Point mutations in a minibinder against BetI

The binder covered a mostly helical surface of BetI, an HTH-type transcriptional regulator from Burkholderiales. This surface ran from an aromatic patch, along an alanine-rich stretch of helix, to a group of glutamines and aspartates. All structures and binding outcomes here were computed, not measured.

Target sequence: MPAVPVDPSSLPGQDAASKPRTKPAAVRLDELMAAAEALFIQKGVEATTINEIVERAGVAKGTFYHYFTSKNDMLAALRAKFSQGFLDHIDREVDACEANDGVARLRAWTRAGVQAYFDGYELHDVVFHDAQHPDRGVTEKSAVLQQLEAILEAGARTGCWSLDDTALTAIVLYHGMHGAVDACIAQGRRDAEALSGLLSAMFLRTLGASAG

Starting binder, 93 residues: MSEKEKLEKKKEELRKKLEDLKKKNDELERRAKEAGDLQAMPSIEFVRILIRIAEKLLKNAGDKSADPVRDIVEFTQKEYDEAKENFERRQRR

Binder helix 2 stretched across the site, from target Gln146 at one end to target His66 and Tyr67 at the other. Helix 3 ran back alongside it, bringing the binder's C terminus next to target Asp91 and Asp95. Each mutant was made from, and compared with, the working design, meaning the best sequence up to that point.

1. When D71I was introduced into the starting design, predicted binding weakened. Binder Asp71, on helix 3, had rested against target Ala25 and Tyr67, forming a hydrogen bond to that tyrosine and a salt bridge with target Arg28. The mutant could not be placed reliably on the target. Isoleucine can make neither polar interaction, which probably accounted for the loss, and Asp71 stayed.

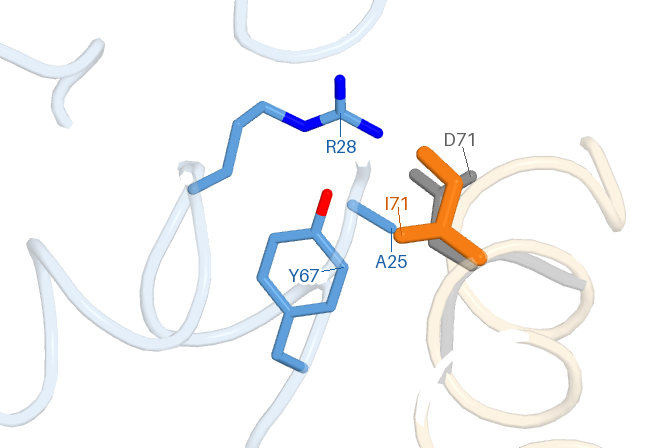
D71I beside target Ala25, Arg28 and Tyr67, with the old side chain in gray, the new one in orange and target residues in blue. These views use one predicted model apiece and draw its polar contacts as dashes; only those that persist from model to model count as bonds in the text.

2. After K56L and R93K together, modelled binding was reduced. Binder Lys56, on helix 2, had touched target Thr69 and paired with Asp73, while the binder's terminal Arg93 had formed salt bridges with target Asp91 and Asp95. No dependable complex emerged. Leucine removed a charge and lysine offered fewer hydrogen-bond donors than arginine, so either might have been responsible. Neither was kept.

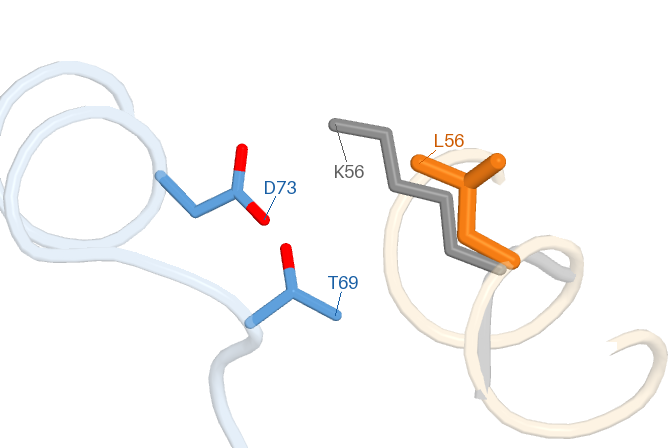
K56L with target Thr69 and Asp73.

3. Where L57M was made, predicted affinity climbed sharply. Binder Met57, on helix 2, lay against target His66 and Tyr67 just as leucine had, but its neighbours shifted. Binder Ile53 gained target Tyr67, binder Glu45 reached target Ala80, and binder Lys56 exchanged its salt bridge with target Asp73 for a hydrogen bond to the backbone of target Tyr65. Binder Phe46 and Ile53 lost touch with target Ala77 and Asp73, respectively. The flexible, unbranched methionine may have let the helix settle more comfortably on the aromatic patch. This mutant became the working design.

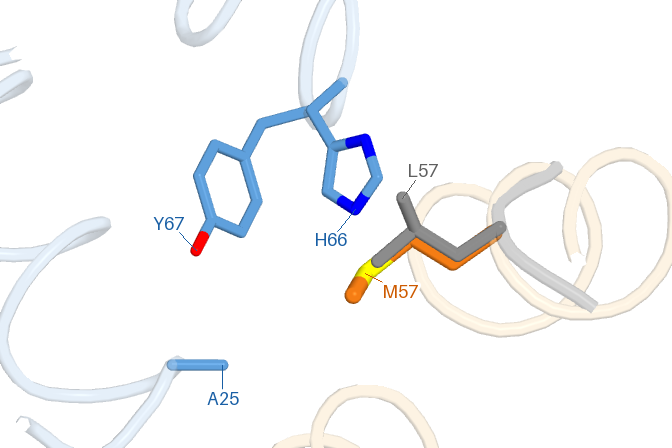
L57M with target Ala25, His66 and Tyr67.

4. The pair D71M and R93Y appeared to hurt computed binding badly. In the working design, binder Asp71 sat against target Pro24 and Ala25 and hydrogen-bonded to the Ala25 backbone. Binder Arg93 still paired with target Asp91 and Asp95, though close to the like charge of target Arg105. The mutant had no trustworthy binding geometry. Both mutations replaced charged groups that had polar partners, but their effects could not be separated, and both were dropped.

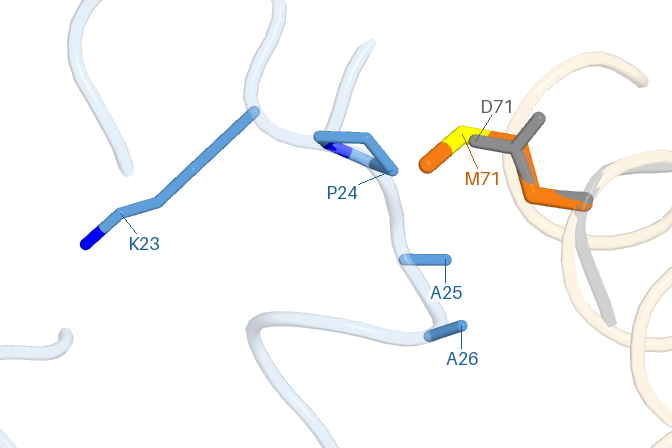
D71M with target Lys23, Pro24, Ala25 and Ala26.

5. Against the working design, I53F was predicted to bind far more weakly. Binder Ile53, on helix 2, had fitted against target Tyr67 and Phe68. An extra ring might seem a natural partner for those aromatics, yet the mutant could not be positioned with any certainty. The space probably suited a compact aliphatic side chain better than a rigid ring, and Ile53 remained.

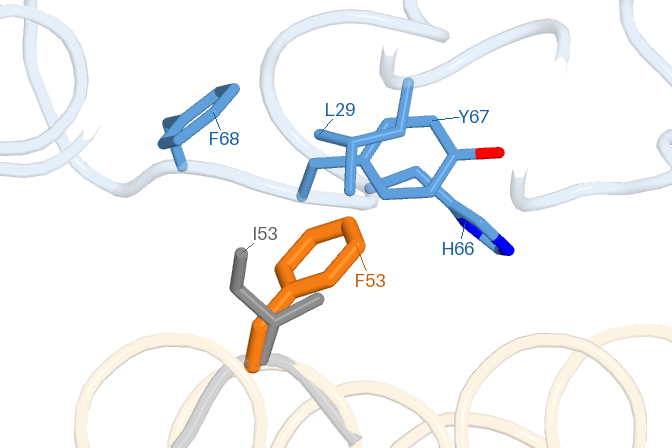
I53F with target Leu29, His66, Tyr67 and Phe68.

6. For M57K, the prediction was worse binding. Binder Lys57 kept methionine's contact with target His66 and added a hydrogen bond to the backbone of target Tyr65, but no longer lay against Tyr67. Among other shifts, binder Lys56 lost its hydrogen bonds to the target backbone at Tyr65 and Phe68. The new polar contact apparently did not repay these losses, so Met57 was retained.

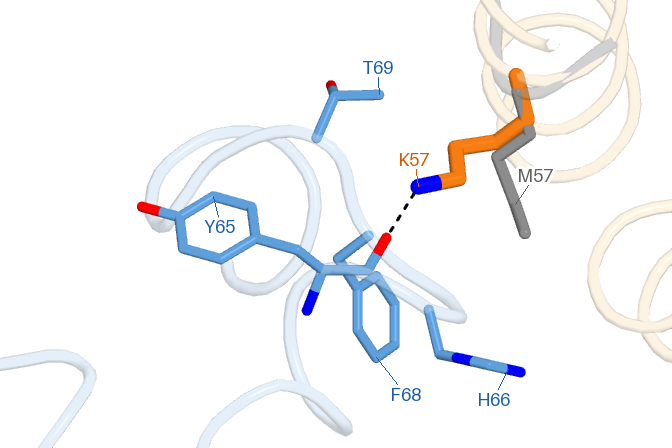
M57K with target Tyr65, His66, Phe68 and Thr69.

7. When F46E was introduced, modelled binding weakened greatly. Binder Phe46, on helix 2, had covered target Ala80 and Lys81 in the middle of the site. Glutamate could in principle have paired with that lysine, but there was no reliable complex to support the idea. The likely costs were the loss of a broad nonpolar contact and the partial burial of a charge. Phe46 stayed.

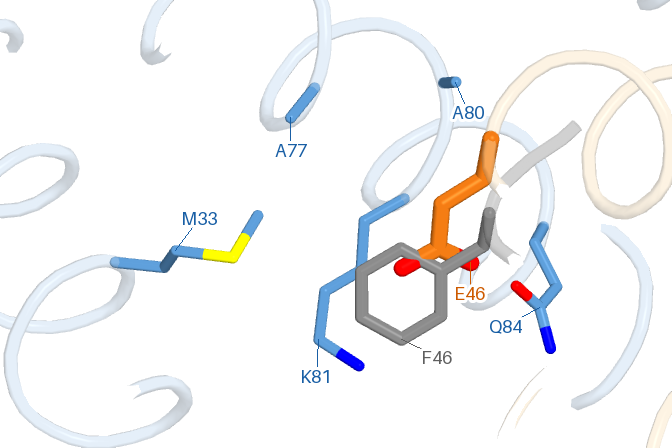
F46E with target Met33, Ala77, Ala80, Lys81 and Gln84.

8. After D37A, predicted binding was much reduced. Binder residue 37, in the loop leading into helix 2, only grazed target Gln146 as either aspartate or alanine. Elsewhere, binder Met41 gained target Thr139, but binder Gln39 lost its hydrogen bond to target Gln147, and binder Asp71 lost its hold on target Pro24 and the Ala25 backbone. The aspartate may have worked indirectly, by shaping the loop and the start of the helix, and it was kept.

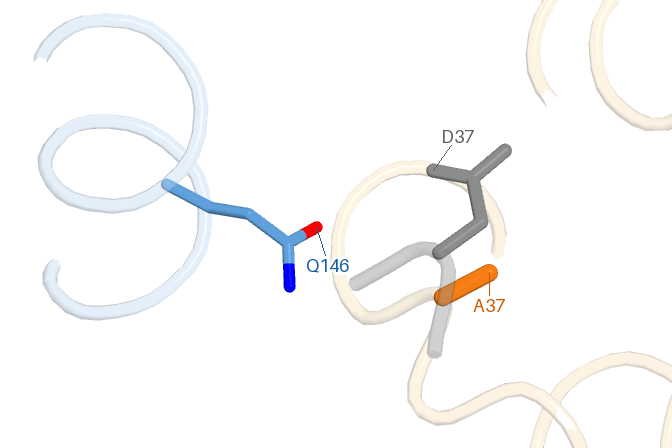
D37A with target Gln146.

9. Where I53W and R90K were made together, expected affinity fell steeply. Binder Ile53 had nestled against target Tyr67 and Phe68, whereas binder Arg90, on helix 3, had only brushed target Asp88 and Asp91. The mutant's placement was uncertain. Crowding by tryptophan would be consistent with I53F, although a contribution from R90K could not be excluded. Neither was carried forward.

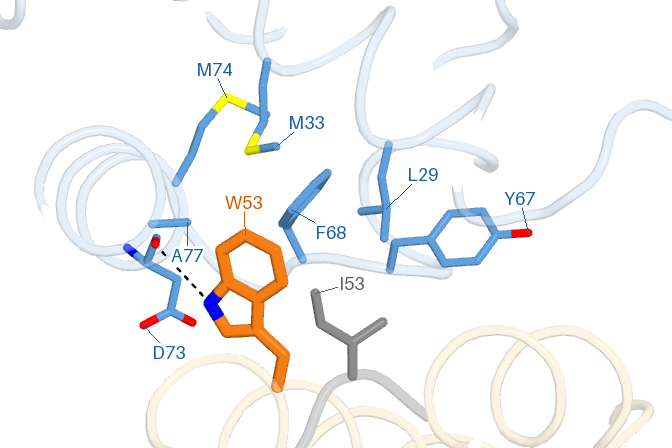
I53W with target residues including Leu29, Met33, Tyr67 and Phe68.

10. Compared with the working design, K64D gave weaker computed binding. Binder residue 64 lay in a loop and made no consistent contact with the target as either lysine or aspartate. The contacts therefore did not explain the cost of reversing this charge. Lys64 remained.

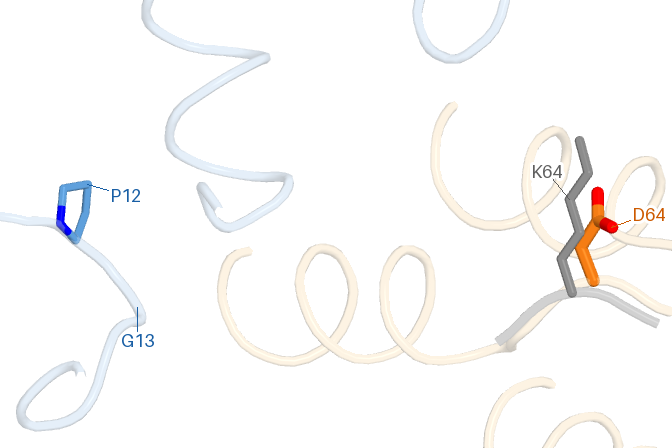
K64D with target Pro12 and Gly13.

11. For M57V with R93K, the prediction was far worse binding. Binder Val57 only skimmed target His66, Tyr67 and Thr69, and binder Lys93 held neither of arginine's salt bridges. Binder Ile53 lost target Tyr67 and binder Lys56 returned to target Asp73, undoing part of the shift seen with L57M, while binder Ser43 lost its hydrogen bond to target Gln84. Both replacements may have lacked the necessary reach, but the blame could not be divided. Both were discarded.

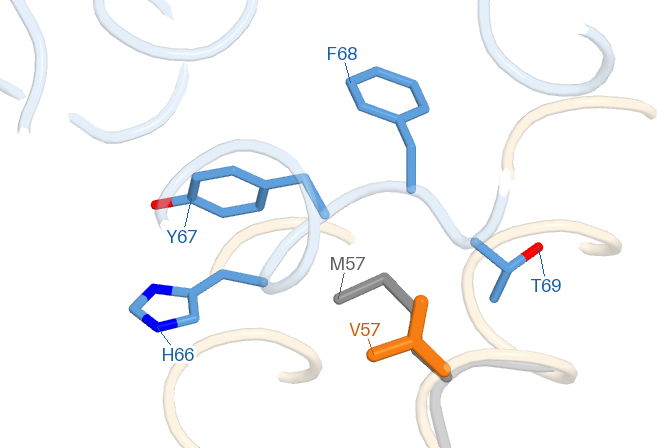
M57V with target His66, Tyr67, Phe68 and Thr69.

12. When E45F was introduced, predicted binding improved. Binder Glu45, on helix 2, had leaned on target Ala80, whereas phenylalanine hardly reached it. Binder Lys56 also lost a hydrogen bond to the backbone of target Phe68. Nothing in these contacts accounted for the gain, but the mutant became the working design, now carrying Phe45 and Met57.

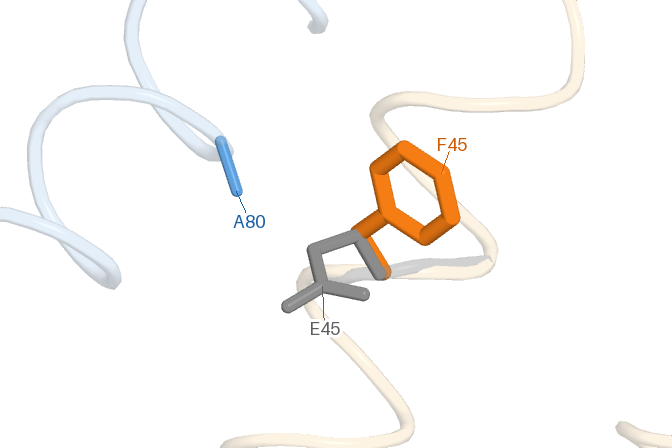
E45F with target Ala80.

13. After I53F was made in this new background, modelled binding was greatly reduced. Binder Ile53 had been in contact with target Leu29, Tyr67 and Phe68, and phenylalanine kept only Phe68. The larger side chain thus engaged less of the patch, supporting the inference that shape mattered more here than hydrophobic bulk. Ile53 again stayed.

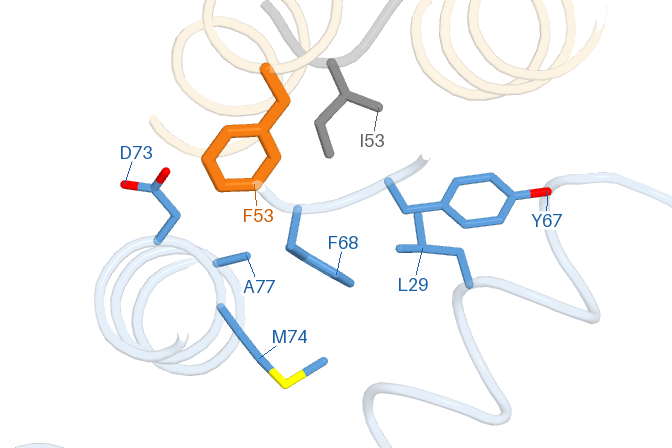
I53F with target residues including Leu29, Tyr67 and Phe68.

14. The pair F45E and N86K appeared to help computed binding. The restored binder Glu45 rested on target Ala80 again. On helix 3, binder Asn86 had made only glancing contact with target Asp88 and Arg92, whereas Lys86 lay against Asp88 and formed a salt bridge with it. This sequence differed from mutant 3 only by N86K and outranked the design that had displaced mutant 3, so the new charge pair was the likely benefit. Both mutations entered the working design.

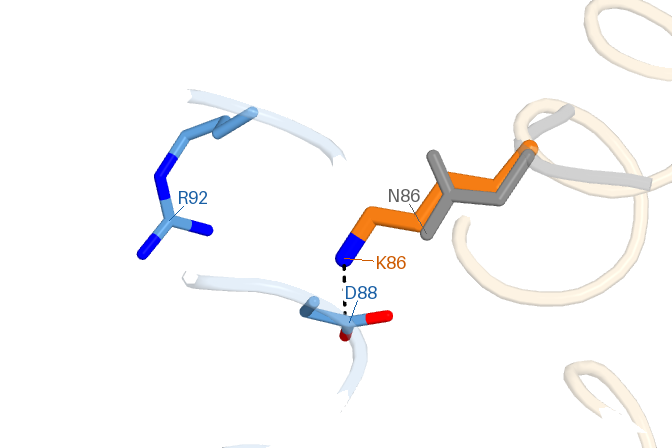
N86K with target Asp88 and Arg92.

15. Where P42M was made, predicted affinity dropped. Binder Pro42, early in helix 2, had sat against target Ser83, Gln84 and Leu87. Methionine gave up Gln84 and extended to target Val138 and Thr139. Binder Gln39 and Arg90 gained polar contacts with target Asp88 and Asp91, respectively, while binder Glu45 left target Ala80. The added contacts gave no obvious reason for a loss, though proline's compact, rigid ring may have seated the helix better. Pro42 was retained.

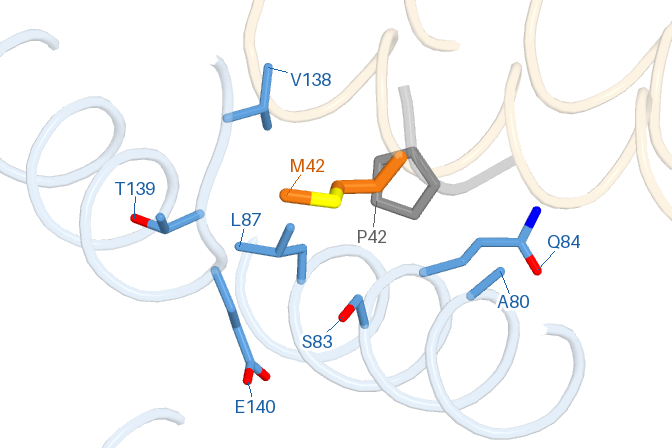
P42M with target residues including Ser83, Gln84, Leu87, Val138 and Thr139.

The best design of the series was mutant 14, which differed from the start by L57M and N86K. It was predicted to bind far better than the starting binder, and its interface was modelled with confidence.

Final binder: MSEKEKLEKKKEELRKKLEDLKKKNDELERRAKEAGDLQAMPSIEFVRILIRIAEKMLKNAGDKSADPVRDIVEFTQKEYDEAKEKFERRQRR

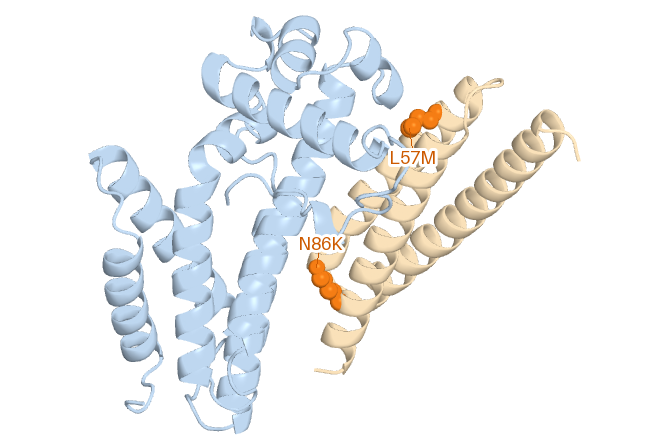
The final complex, with BetI in pale blue, the binder in pale orange and the side chains changed by L57M and N86K as orange spheres.

Overall, the predictions favored a closely fitted nonpolar face on binder helix 2. Pro42 lay on target Ser83, Gln84 and Leu87, and binder Phe46 on target Ala80 and Lys81. The target's aromatic patch was best matched by a compact isoleucine at binder position 53 and a long, flexible, uncharged methionine at 57. Around this face, the favored design used polar anchors: binder Asp71 at the target's Ala25 backbone, and binder Lys86 and Arg93 facing target Asp88, Asp91 and Asp95, although Arg93 was never changed alone. Binder Gly36, Leu38, Gln39, Ser43 and Glu79 hydrogen-bonded to target glutamines but went untested.

The predictions argued against aromatic bulk at binder position 53, glutamate at 46, lysine or branched side chains at 57, methionine at 42 and hydrophobic replacements at 71. They also favored keeping the binder's loop residues Asp37 and Lys64, even though neither made substantial contact with BetI.